Side-chain replacements in a nanobody against a hemerythrin-like protein

The target was a hemerythrin-like, metal-binding protein from Desulfuromonas.

Target sequence: MTFVTWNDDFLLHVDQFDEHHKHLVDLLNETYEKFVNKTVDLSLEKLFDELIDYATYHFSAEEYWMQAKQYPGYEEHKKEHAYFTKRVVEMHRDFVAGNTSLGLEVLTFIKNWVANHILNSDAEYGRFINKR

Starting nanobody (numbered sequentially, not by an antibody scheme): QVQLQESGGGLVQAGGSLRLSCAASGSILSDDIAGWYRQAPGKQREFVAISYGDFTSYAGSVKGRFTISRDNAKNTVYLQMNSLEPEDTAVYYCNVLIEPDWYWGQGTQVTVSA

Predicted starting complex, target first:
Amino acid sequence: MTFVTWNDDFLLHVDQFDEHHKHLVDLLNETYEKFVNKTVDLSLEKLFDELIDYATYHFSAEEYWMQAKQYPGYEEHKKEHAYFTKRVVEMHRDFVAGNTSLGLEVLTFIKNWVANHILNSDAEYGRFINKR
Amino acid sequence: QVQLQESGGGLVQAGGSLRLSCAASGSILSDDIAGWYRQAPGKQREFVAISYGDFTSYAGSVKGRFTISRDNAKNTVYLQMNSLEPEDTAVYYCNVLIEPDWYWGQGTQVTVSA
Repeated sequence: MTFVTWNDDFLLHVDQFDEHHKHLVDLLNETYEKFVNKTVDLSLEKLFDELIDYATYHFSAEEYWMQAKQYPGYEEHKKEHAYFTKRVVEMHRDFVAGNTSLGLEVLTFIKNWVANHILNSDAEYGRFINKR
Repeated sequence: QVQLQESGGGLVQAGGSLRLSCAASGSILSDDIAGWYRQAPGKQREFVAISYGDFTSYAGSVKGRFTISRDNAKNTVYLQMNSLEPEDTAVYYCNVLIEPDWYWGQGTQVTVSA
């Protein structure tokens, strides 16, 4: 059973962003499998490092192109990115401070936020670009 | 609107050190996230370090070599880079997240020669 089932509803039909989104889904599924199978070294640390790295390259690329294409939803979209990044950093801090009972809760938060962001906010941008 | 200006980049030999500074035009509070990011030619931008209150985090590739610090009274963020390697060559960007916005500097070039 996959944690996030990739399907065509995730496609924006923008190659760079579709690649980024697929990479994130693969990361979540791999981390979930290690968590469920107890084959991970108890460390969510790697997940948090990879999530902030993902947010860095993905959000910066989206924001660059949204500005370049004069996307009207740019400012609101940027706020969703800031919110996610802040929450990831907060959860990482809490994990390091010893509040680590949250493993599956963290994965579920990220799954739900990312799926909603891709299927709604990113899809709106995808429609904007494809109508041009 | 906050403007960020990085400085301290340059050319350095492998094994050397540099200290980057990032001056902000507005206040940075302890509940704001400050960070350093980098982009090498032909690659995507990648995370280097963040500071959030007393919490810091580093990319695995720079742990033990780089140290982020900040002086909120001076609205300045620093990155001390030690034991530099050619693979550290990139444009380094300062970032500050002041919810609901985040701000980027224009970048400073760091070149590490073999």

All structures and binding effects described here were computed, and none was measured.

1. The first design replaced Tyr52 with Arg in CDR2 and Leu97 with Ile in CDR3. Tyr52 had rested against target Lys86, Val89, Glu90 and Arg93, hydrogen bonding to Glu90, while Leu97 had touched target Ala82, Thr85 and Lys86. It ranked far worse than the start, which remained the working design. No reliable pose emerged, although arginine would plausibly be unwelcome between the target's positive Lys86 and Arg93.

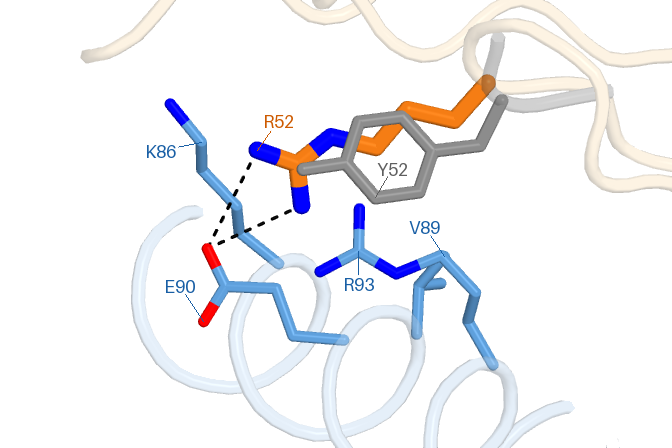
Tyr52 to Arg near target Lys86, Val89, Glu90 and Arg93, with the old side chain gray, the new one orange and target residues blue. Dashes in these pictures mark polar contacts in a single prediction; some don't hold up in repeat predictions, and the text doesn't count them.

2. Phe55 to Val and Tyr58 to Lys both fell in CDR2. Phe55 had covered target Val89, His92, Arg93 and Val96, whereas Tyr58 had made no consistent contact. The design underperformed severely in silico. Its placement was uncertain, but valine may have been too short to span this largely nonpolar patch.

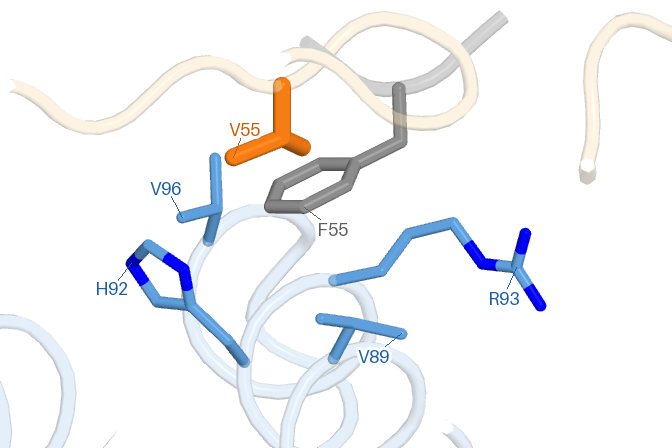
Phe55 to Val near target Val89, His92, Arg93 and Val96.

3. Phe55 to Trp, on the same patch, was combined with Glu99 to Asp in CDR3, where the glutamate had only grazed target Tyr83 and Lys86. This design ranked worse. Trp55 retained target Val89, His92 and Arg93 but missed Val96, and Asp99 brushed only Lys86. Binder Asp31 lost its salt bridge and backbone hydrogen bond to target Lys86, so the larger ring may have shifted the nanobody.

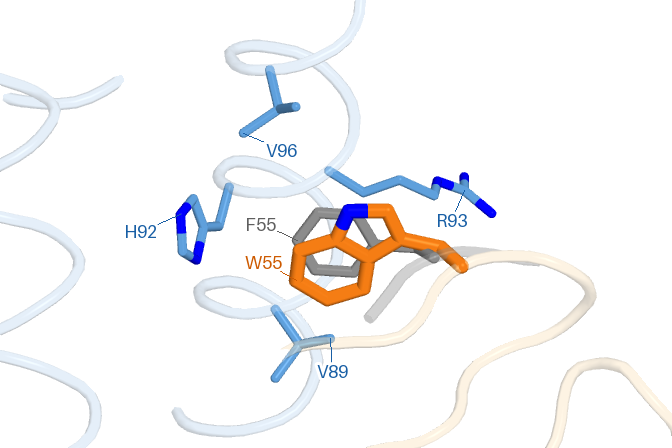
Phe55 to Trp beside target Val89, His92, Arg93 and Val96.

4. Ile33 to Tyr in CDR1 accompanied Phe55 to Tyr. Ile33 had lain against target Lys86 and Val89, next to the patch under Phe55. The result ranked far below the working design and could not be positioned reliably. Crowding by Tyr33 or an awkward hydroxyl on Tyr55 could have been responsible.

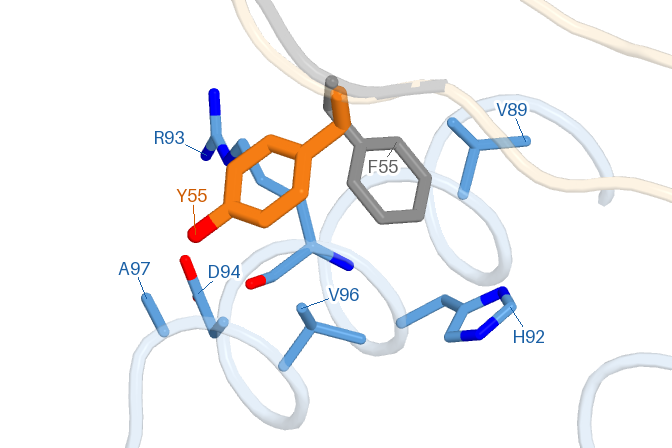
Phe55 to Tyr, laid onto the earlier pose, with target Val89, His92, Arg93, Asp94, Val96 and Ala97.

5. Next came Asp31 to Asn in CDR1, with Phe55 to Leu. Asp31 had held target Lys86 through its charge and a backbone hydrogen bond, and Phe55 had reached from target Val89 to Val96. The pair underperformed by a wide margin in silico. Neutral Asn31 scarcely met Lys86, Leu55 missed Val89, and framework Gln44 lost its hydrogen bond to target His20. New salt bridges to target Asp49 and Lys78 apparently did not compensate.

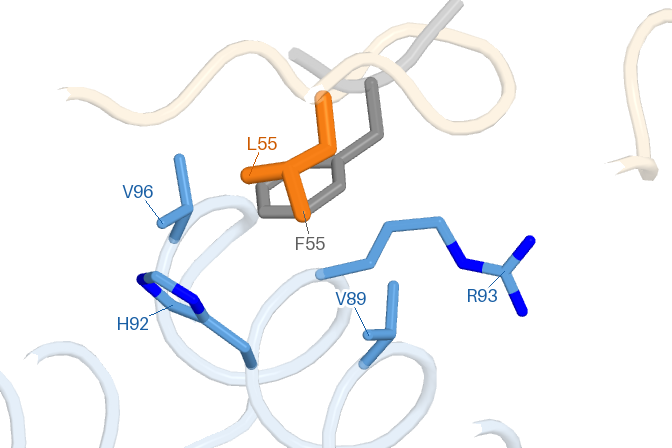
Phe55 to Leu near target Val89, His92, Arg93 and Val96.

6. Tyr52 to Leu removed the ring lying between target Lys86 and Arg93, while Glu99 to Asp shortened a side chain marginally touching target Tyr83 and Lys86. The design ranked far worse. Leu52 reached only target Val89 and Glu90, without the hydrogen bond, and Asp99 skimmed target Ala82. Binder Asp31 also lost its salt bridge. A hydrophobic side chain alone seemed insufficient to stand in for tyrosine's broad face.

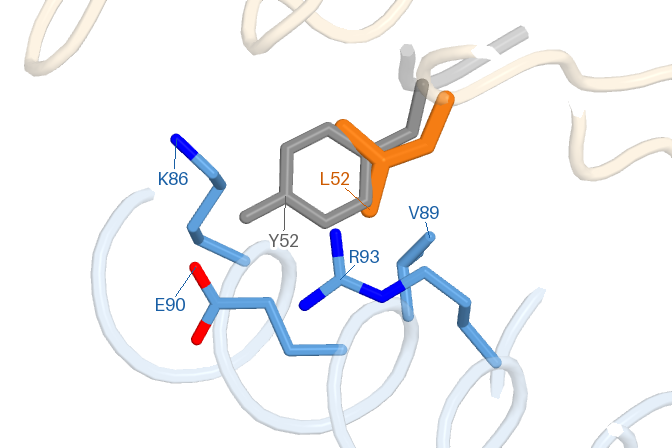
Tyr52 to Leu with target Lys86, Val89, Glu90 and Arg93.

7. Tyr52 to Ala and Phe55 to Tyr altered both CDR2 rings that had shared target Val89 and Arg93. In silico, the design underperformed heavily. Ala52 made only a backbone hydrogen bond with Arg93, and Tyr55 hydrogen bonded to target His92 but missed Val96. Binder Asp31 and Gln44 lost their polar links. The new hydrogen bonds probably could not repay the lost packing.

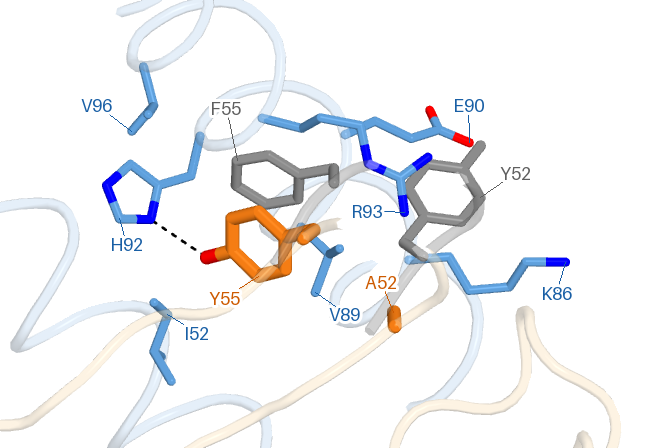
Phe55 to Tyr and Tyr52 to Ala among target Ile52, Lys86, Val89, Glu90, His92, Arg93 and Val96.

8. Phe55 to Glu was paired with Trp102 to Arg in CDR3. Phe55 had covered the target's Val89 to Val96 patch, and Trp102 had leaned on target Thr85. This combination ranked far worse. Arg102 formed a salt bridge with target Glu63, met Phe59, and hydrogen bonded to Thr85 and the Ala55 backbone. However, Glu55 retained only target Arg93, and binder Asp31 and Gln44 lost contacts. Uncovering the target valines may have outweighed the arginine's gains.

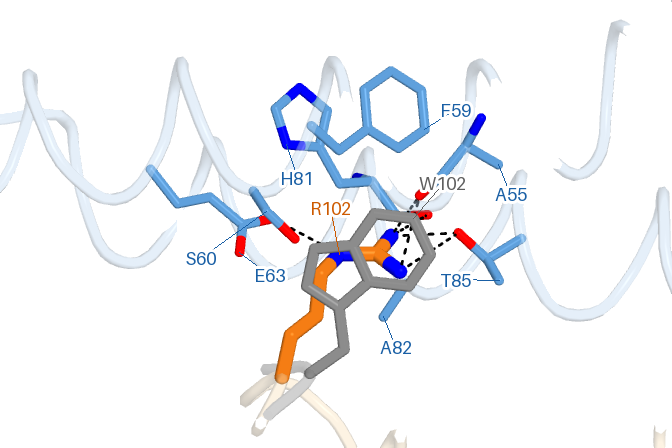
Trp102 to Arg, with the old binder laid onto the new pose, among target Ala55, Phe59, Ser60, Glu63, His81, Ala82 and Thr85.

9. Ile33 to Glu and Tyr52 to Val changed two residues that had both contacted target Lys86 and Val89. The design fell far down the ranking, with no dependable model of the complex. A charge beside Val89 and the missing ring were both plausible causes.

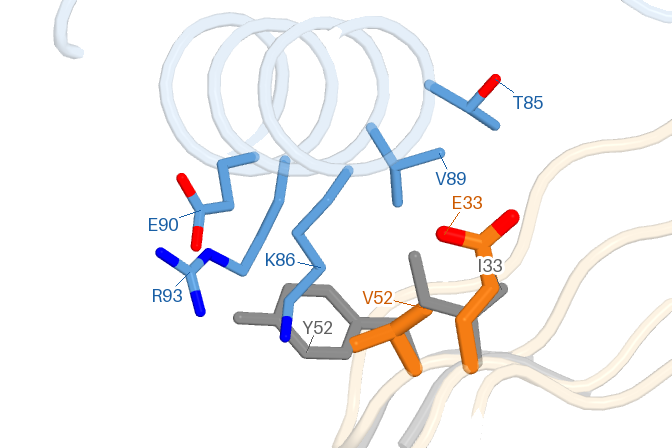
Tyr52 to Val and Ile33 to Glu, laid onto the earlier pose, with target Thr85, Lys86, Val89, Glu90 and Arg93.

10. Glu99 to Arg and Asp101 to Asn made CDR3 more positive. Glu99 had lightly touched target Tyr83 and Lys86, and Asp101 had sat near the like-charged target Glu75. The design underperformed greatly in silico. Asn101 hydrogen bonded to target Lys78, and Arg99 met target Ala82 and Lys86, bringing positive charges together. That repulsion may have outweighed new hydrogen bonds elsewhere, and binder Tyr52 also lost touch with target Arg93.

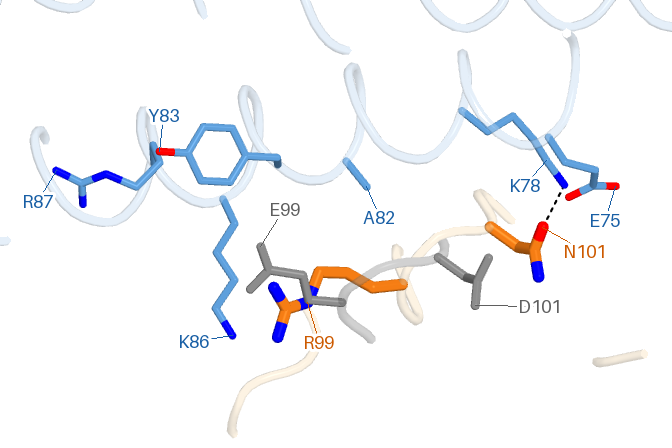
Glu99 to Arg and Asp101 to Asn near target Glu75, Lys78, Ala82, Tyr83, Lys86 and Arg87.

11. Tyr58 to Ile changed a residue without lasting target contact, and Leu97 to Val shortened one that had met target Ala82, Thr85 and Lys86. The design ranked about level with the start and was not adopted. Ile58 remained uninvolved, Val97 only skimmed leucine's former partners, and binder Glu99 settled against target Lys86. Close packing at position 97 appeared dispensable.

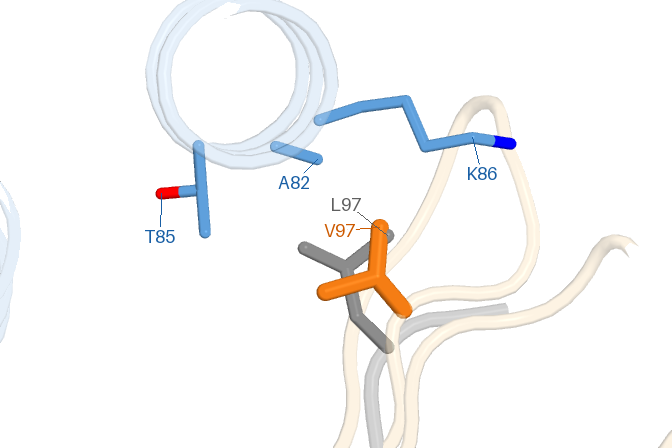
Leu97 to Val beside target Ala82, Thr85 and Lys86.

12. Ile33 to Val was combined with Ile50 to Leu in CDR2. Both isoleucines had touched target Val89, and Ile33 also Lys86. The pair outperformed the start in silico and became the working design. Val33 and Leu50 kept the same partners, while binder Glu99 moved against target Lys86. A subtly better hydrophobic fit was possible, but the contacts did not establish why, or which replacement mattered.

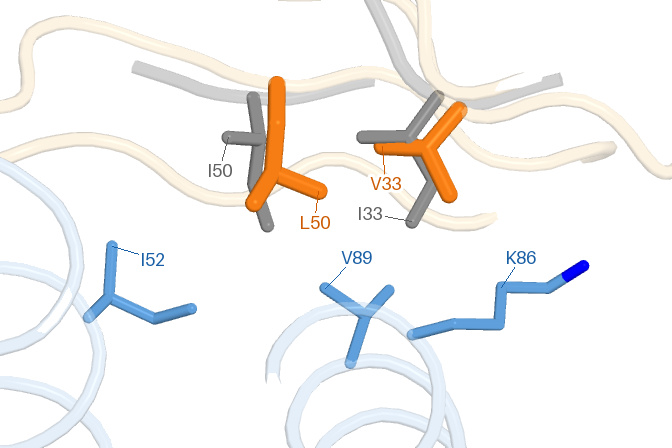
Ile33 to Val and Ile50 to Leu with target Ile52, Lys86 and Val89.

13. Ser57 to Leu in CDR2 was made alongside Leu97 to Val. Ser57 had hardly reached target His92, and Leu97 had contacted target Ala82, Thr85 and Lys86. The result ranked better, and both replacements joined Val33 and Leu50 in the working design. Leu57 now lay against His92, Val97 made only glancing contacts, and binder Asp31 lost its salt bridge. Since Val97 had brought no evident gain in design 11, the added packing of Leu57 was the likelier cause, though it was not tested alone.

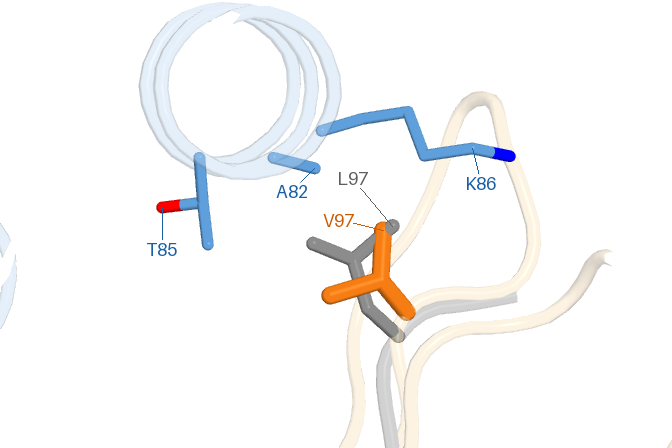
Leu97 to Val near target Ala82, Thr85 and Lys86.

14. Asp31 to Gln and Glu99 to Leu removed two negative charges. In the working design, Asp31 had made a backbone hydrogen bond with target Lys86, and Glu99 had formed salt bridges with target Lys86 and Arg87. The ranking was essentially unchanged, and neither replacement was kept. Gln31 preserved the hydrogen bond, while Leu99 rested on target Ala82 and Lys86. Nonpolar contact may have offset the lost salt bridges.

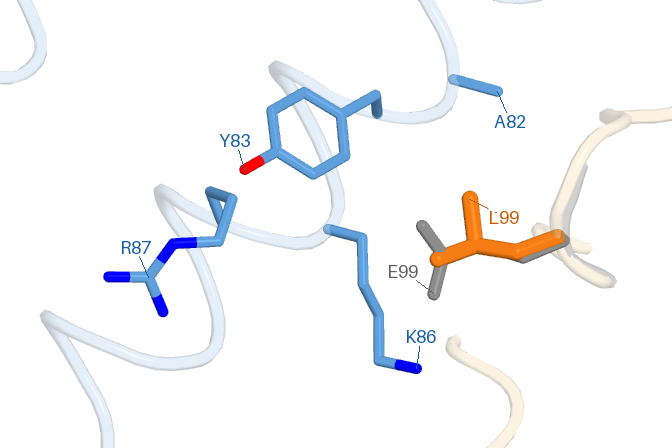
Glu99 to Leu with target Ala82, Tyr83, Lys86 and Arg87.

15. Val33 to Ile restored the original residue against target Lys86 and Val89, and Phe55 to Met replaced the ring over target Val89, His92, Arg93 and Val96. The design ranked far worse and was set aside. Ile33 kept valine's partners, but Met55 lost both target valines, suggesting that a flexible chain covered this patch less well than a flat ring.

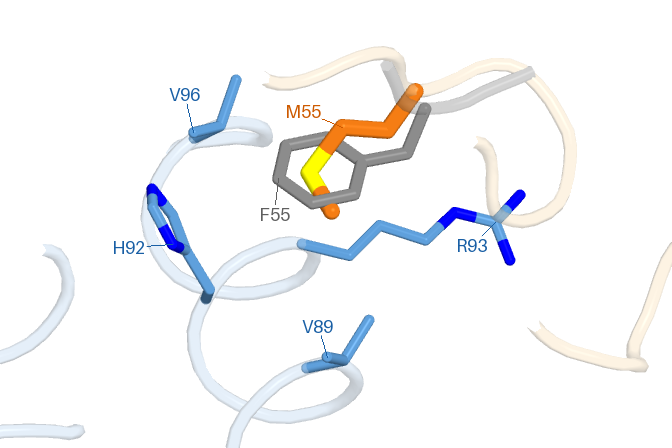
Phe55 to Met near target Val89, His92, Arg93 and Val96.

Design 13 was the best overall, ranking far better than the start with a confidently predicted interface. It carried Ile33 to Val, Ile50 to Leu, Ser57 to Leu and Leu97 to Val.

Final sequence: QVQLQESGGGLVQAGGSLRLSCAASGSILSDDVAGWYRQAPGKQREFVALSYGDFTLYAGSVKGRFTISRDNAKNTVYLQMNSLEPEDTAVYYCNVVIEPDWYWGQGTQVTVSA

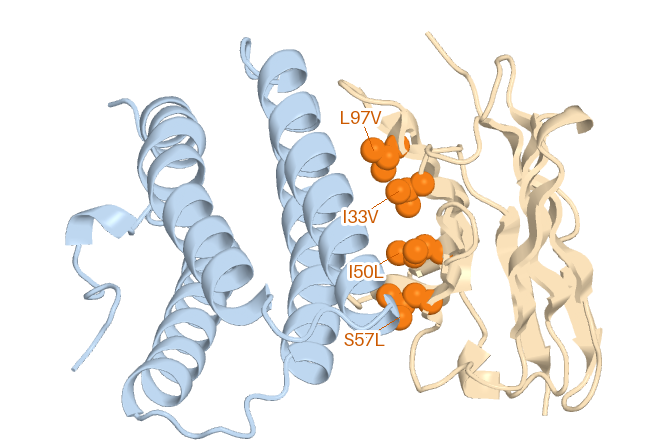
The final complex, with the target pale blue, the binder pale orange and side chains differing from the start as orange spheres.

The predictions favored broad, closely fitted coverage of the target helix from Lys86 to Val96, with binder Tyr52 across Lys86, Val89, Glu90 and Arg93, and Phe55 across Val89, His92, Arg93 and Val96. Every design altering either ring ranked worse, although each also carried a second replacement. Around these rings, the preferred side chains were aliphatic: Val33 and Leu50 against target Val89, and Leu57 against target His92. In the final model, binder Trp102 lay among target Phe59, Glu63, Lys78, His81, Ala82 and Thr85, while framework Tyr37, Gln44, Arg45 and Phe47 engaged target His20, Ile52, Thr56, Tyr57 and Ser60.

The predictions tolerated valine or leucine at binder position 97, and glutamate or leucine at 99. They argued against bulky or charged residues at 33, positive charge facing target Lys86, and giving up aromatic coverage of target Val89 in exchange for extra polar contacts.